Client: The target is the Lcl C-terminal domain-containing protein from Chromatiaceae.

Target sequence: MPLRSRTLTMGTCLALSLLVTGGAGAQTERPCEHDARASGTAERFVDLGDGTLLDKARGLEWKRCSEGQEWVADAGTCRGWAAVYNWPEALAYAEEVRFAGHQDWRVPTREELHSIVVPGCTAPAIDLGQFPATPAFAYWSATPFEYFDRLAWAVYFKSGETGYSPRDYGYFHVRLVRDAQESGTSGEGDRQP

Starting minibinder: DEEELDEIFKDQEEMMKEFAKEFSAALAAGDKEGMEAALEKFDKQAERKKEQLEKMKELIKRL

Consultant: All structures and binding effects discussed here are computed, not measured.

Client: The first round is K17M/L53A. Binder K17 sits near the target's like-charged K158, and L53 rests on target Y171. What happens?

Consultant: Predicted binding is stronger, so this becomes the parent. M17 lies against target Y156, and A53 still reaches Y171. Relieving charge repulsion plausibly helps, though the two replacements aren't tested separately.

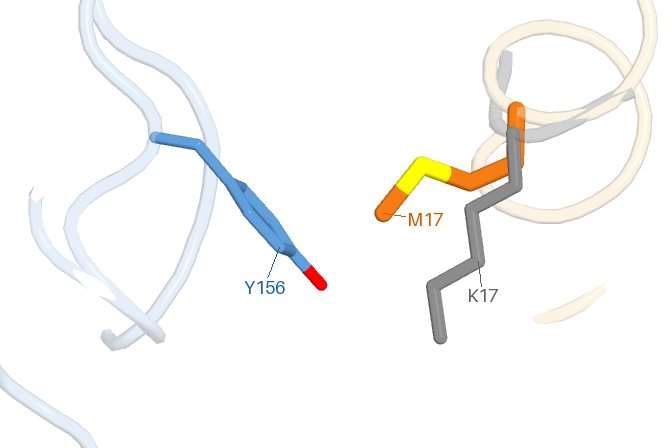
K17M beside target Y156, with the old side chain gray, the new one orange and target residues blue. In every panel, a dashed line is a polar contact in that particular model; the text follows the consensus of the predictions, so the two can differ.

Client: Next is E13Y/E47Y. E13 touches target F137, hydrogen-bonds to Y156 and forms a salt bridge with K158; E47 only grazes target Y169.

Consultant: Predicted affinity falls sharply. Y13 lies on Y156 without either polar bond, and Y47 finds no lasting partner. Losing those bonds is a likely cost.

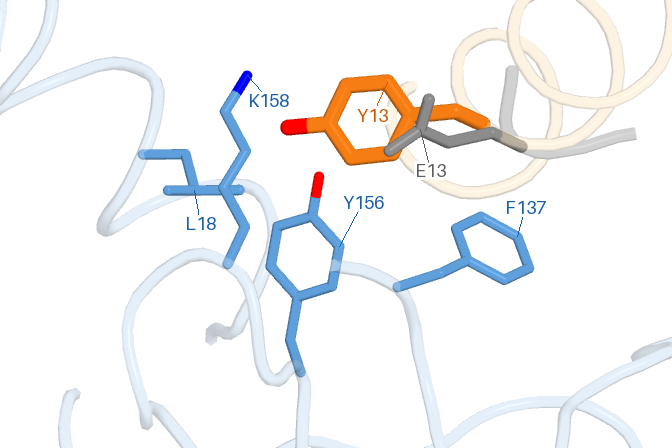
E13Y with target F137, Y156 and K158.

Client: What about F19M/E47K? F19 sits against target L151 and P166, and E47 is again peripheral.

Consultant: That is expected to be a much weaker binder. It settles differently, with M19 on target Y164 and K47 making no stable contact. The original pocket may prefer phenylalanine's flat ring.

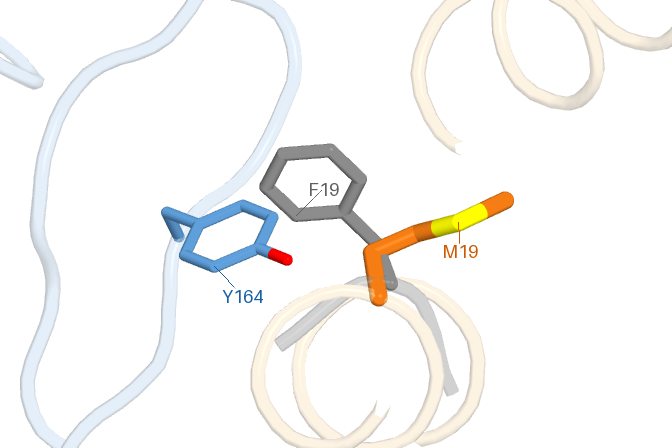
F19M near target Y164, with the old binder overlaid on the new pose.

Client: And L27Y/F42H? L27 brushes target F145 and Y164, while F42 contacts target P166 and Y169.

Consultant: Predicted affinity rises, and both carry forward. The binder repositions: Y27 meets target F145 and Y147, H42 keeps Y169, and binder D43 gains hydrogen bonds to Y169. Better aromatic coverage and those bonds could each contribute.

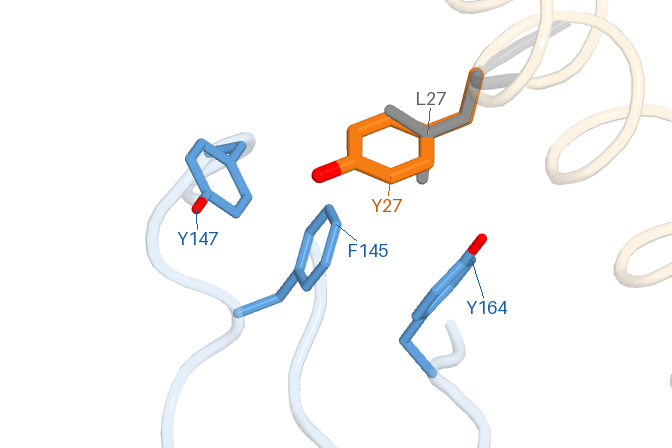
L27Y with target F145, Y147 and Y164, the old binder overlaid on the new pose.

Client: Now D43I/K57M. Besides bonding to Y169, D43 pairs with target R150; K57 touches target V84 and pairs with E89.

Consultant: It is far inferior by the score. No reliable binding arrangement emerges, so the new contacts are unknown. Neither hydrophobic side chain can form a salt bridge, which may explain it.

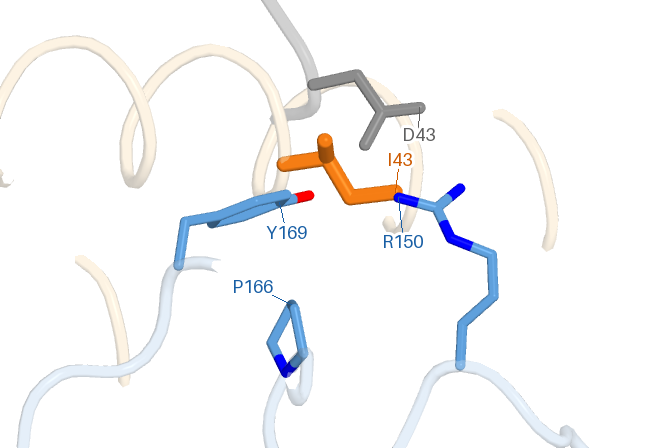
D43I overlaid on the parent's pose, with target R150, P166 and Y169.

Client: How does E13D/M35F fare? E13 holds target F137, Y156 and K158, and M35 skims target F148.

Consultant: Predicted binding is much weaker. Yet D13 keeps the same interactions, and F35 rests on F148. The contacts don't explain this drop.

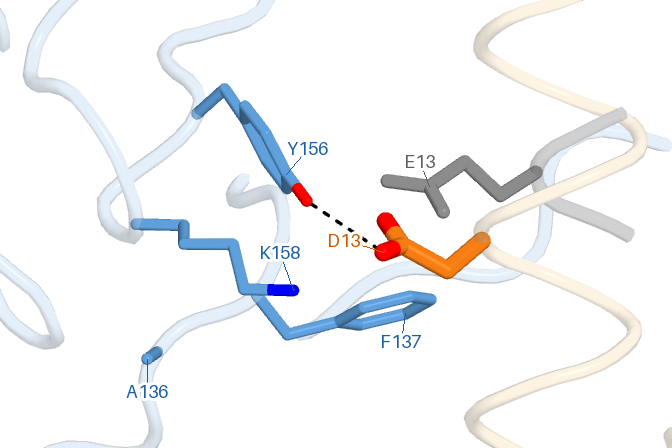
E13D with target F137, Y156 and K158.

Client: Then F23Y/A46L. F23 nestles among target F145, F148, L151 and Y164; A46 faces target Y169.

Consultant: Predicted affinity drops steeply, and the binder's placement is too uncertain to read contacts. A hydroxyl may suit that greasy cluster poorly, or leucine may crowd Y169.

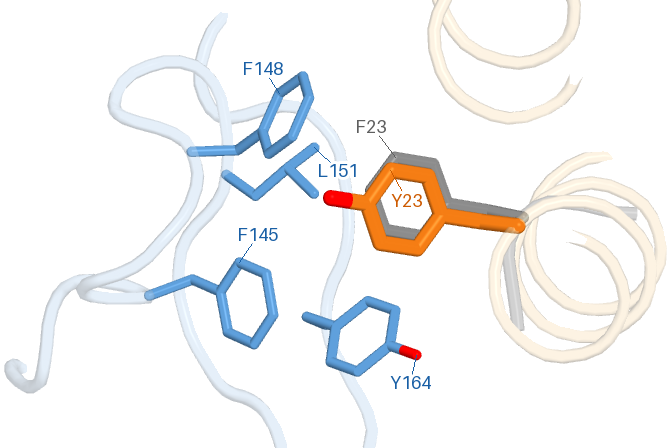
F23Y overlaid on the parent's pose, with target F145, F148, L151 and Y164.

Client: What of K49Y/A53W? K49 lies along target Y169, and A53 against target Y171.

Consultant: The variant is expected to be a far weaker binder. Y49 spans Y169 and Y171, and W53 reaches Y171 and target V84, but binder D43 loses its backbone hydrogen bond to Y169. The bulky rings may displace neighboring contacts.

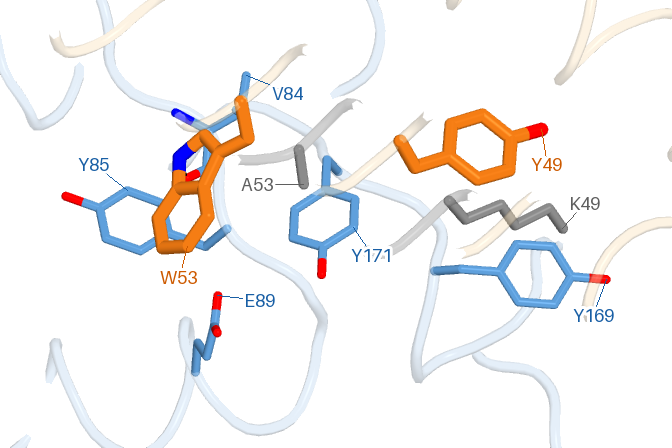
K49Y/A53W with target V84, Y169 and Y171.

Client: In A20Y/R48K, neither original residue has a consistent target contact. What follows?

Consultant: This is superior by the score and becomes the parent. Y20 lies across target G163 and Y164, while K48 stays unengaged. Glycine leaves room for a ring, so Y20 is the likelier contributor, though it isn't tested alone.

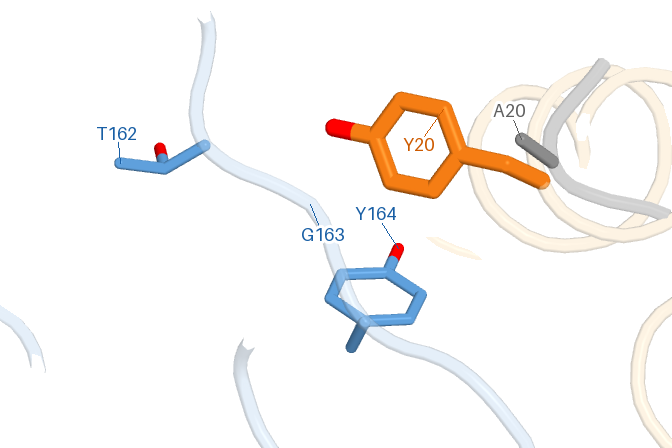
A20Y with target T162, G163 and Y164.

Client: Next, F19Y/A53N. F19 now contacts target L151, S165 and P166; A53 remains on target Y171.

Consultant: Predicted binding is weaker. Y19 hydrogen-bonds to the backbone of target Y164 and keeps P166, while N53 retains Y171. Like M19, Y19 leaves L151, suggesting that this hydrophobic contact matters more than an extra bond.

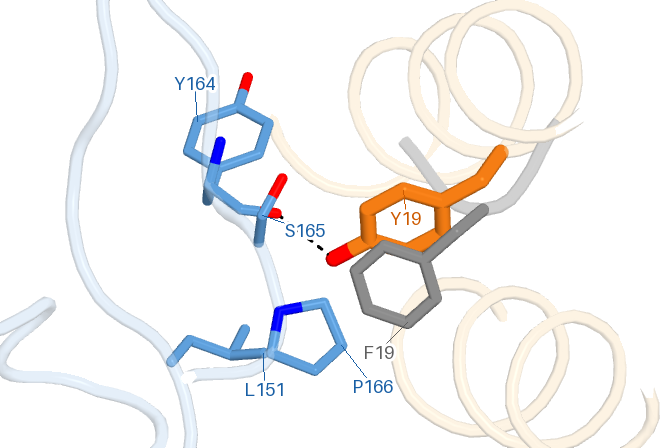
F19Y with target L151, Y164, S165 and P166.

Client: And Q12S/H42D? Q12 lightly touches target F137 and Y171, and H42 leans on target Y169.

Consultant: Predicted affinity falls. S12 just brushes F137, D42 only grazes target P166 and Y169, and binder D43's backbone bond to Y169 disappears. A ring at 42 probably supports that tyrosine better than a short acid.

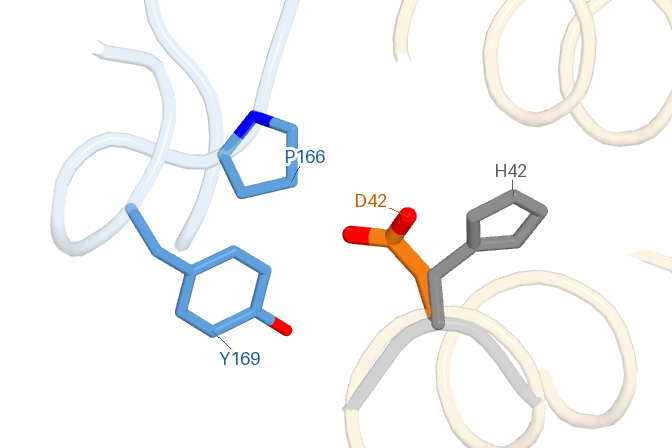
H42D with target P166 and Y169, the old binder overlaid on the new pose.

Client: What about L39K/M56F? L39 contacts target F148, and M56 target V84.

Consultant: By the score, it is greatly inferior. The binder docks differently: K39 meets target F137 and hydrogen-bonds to H173, while F56 moves to target L151 and Y164. Placing a charge against F148 may disfavor the original arrangement.

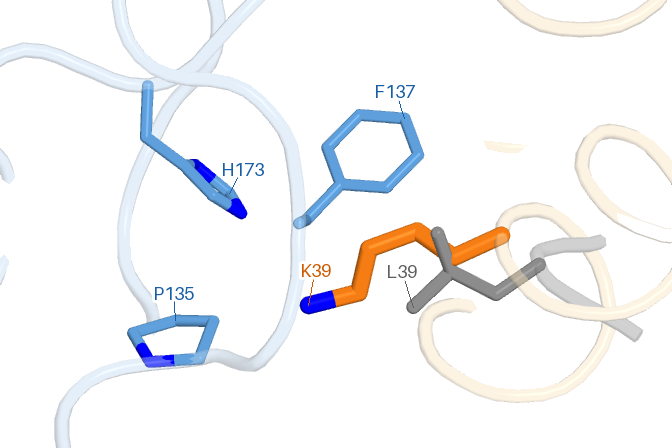
L39K with target F137 and H173, the old binder overlaid on the new pose.

Client: Now E2Q/D43K. E2 rests on target W81, and D43 bonds to target R150 and Y169.

Consultant: Predicted binding is far weaker. Q2 keeps W81, but K43 merely lies against Y169, and binder E36 pairs with R150 instead. Together with D43I, this suggests that the acid at 43 matters.

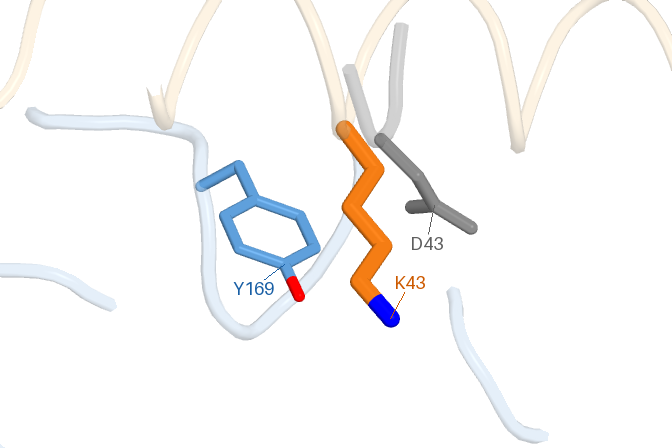
D43K beside target Y169, with the old binder overlaid on the new pose.

Client: How about A46L/L63F? A46 adjoins target Y169, and the terminal L63 touches target W81.

Consultant: Expect a much weaker binder. Both new residues keep those partners, but binder D43 loses its hydrogen bonds to Y169. Both rounds containing A46L fare poorly, hinting that space there is tight.

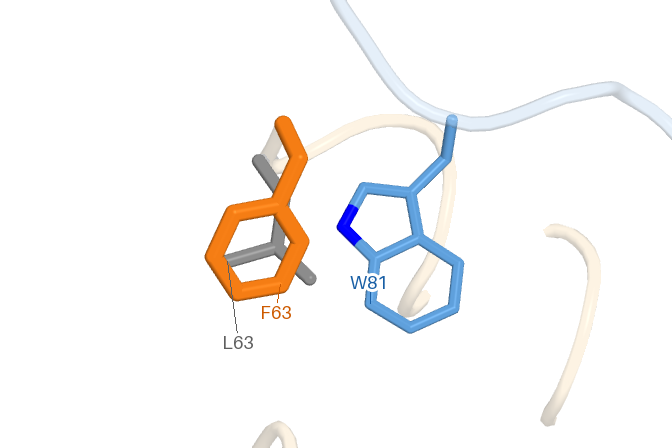
L63F with target W81.

Client: And K49I/K50R? Both lysines lie along target Y169, and K50 also reaches target Y171.

Consultant: Predicted affinity is essentially unchanged, so the parent stays. I49 touches both tyrosines and R50 only Y169, perhaps an even trade.

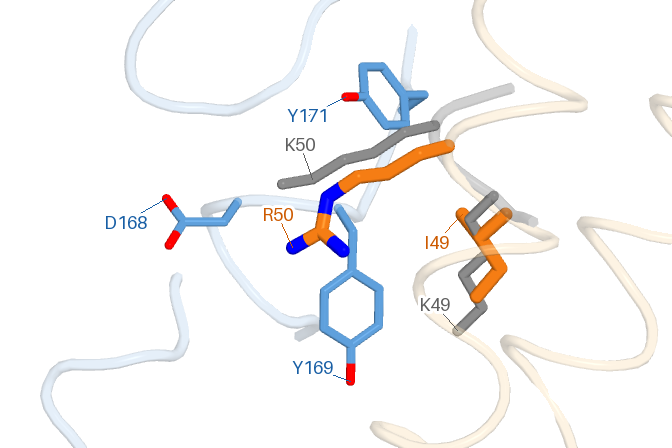
K49I/K50R with target D168, Y169 and Y171.

Client: Which design comes out best overall?

Consultant: The one carrying K17M/A20Y/L27Y/F42H/R48K/L53A. Its predicted binding is much stronger than the starting design's, and its interface is modelled with confidence.

Final sequence: DEEELDEIFKDQEEMMMEFYKEFSAAYAAGDKEGMEAALEKHDKQAEKKKEQAEKMKELIKRL

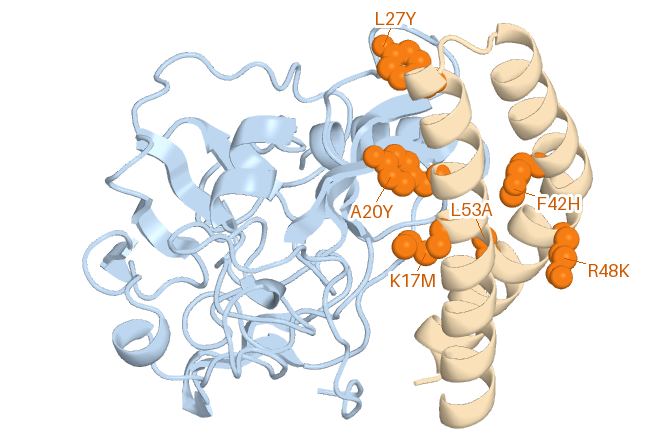
The final complex, with the target pale blue, the binder pale orange and side chains differing from the start as orange spheres.

Client: So what does this target want from a binder?

Consultant: The predictions favor broad hydrophobic coverage secured by charge pairs, though paired replacements make individual preferences tentative. On the first helix, that means F9 against target W81, V84 and F137; M17 on Y156; F19 on L151 and P166; Y20 over G163; and F23 and Y27 among the aromatics from F145 to F148. On the second, they favor L39 on target F148, a ring at 42, and small residues at 46 and 53 facing Y169 and Y171.

They also favor keeping binder E13, D43 and K57 paired with target K158, R150 and E89. They argue against losing those charges, putting positive ones at 17 or 39, adding hydroxyls at 19 or 23, and crowding Y169 and Y171 with bulky side chains.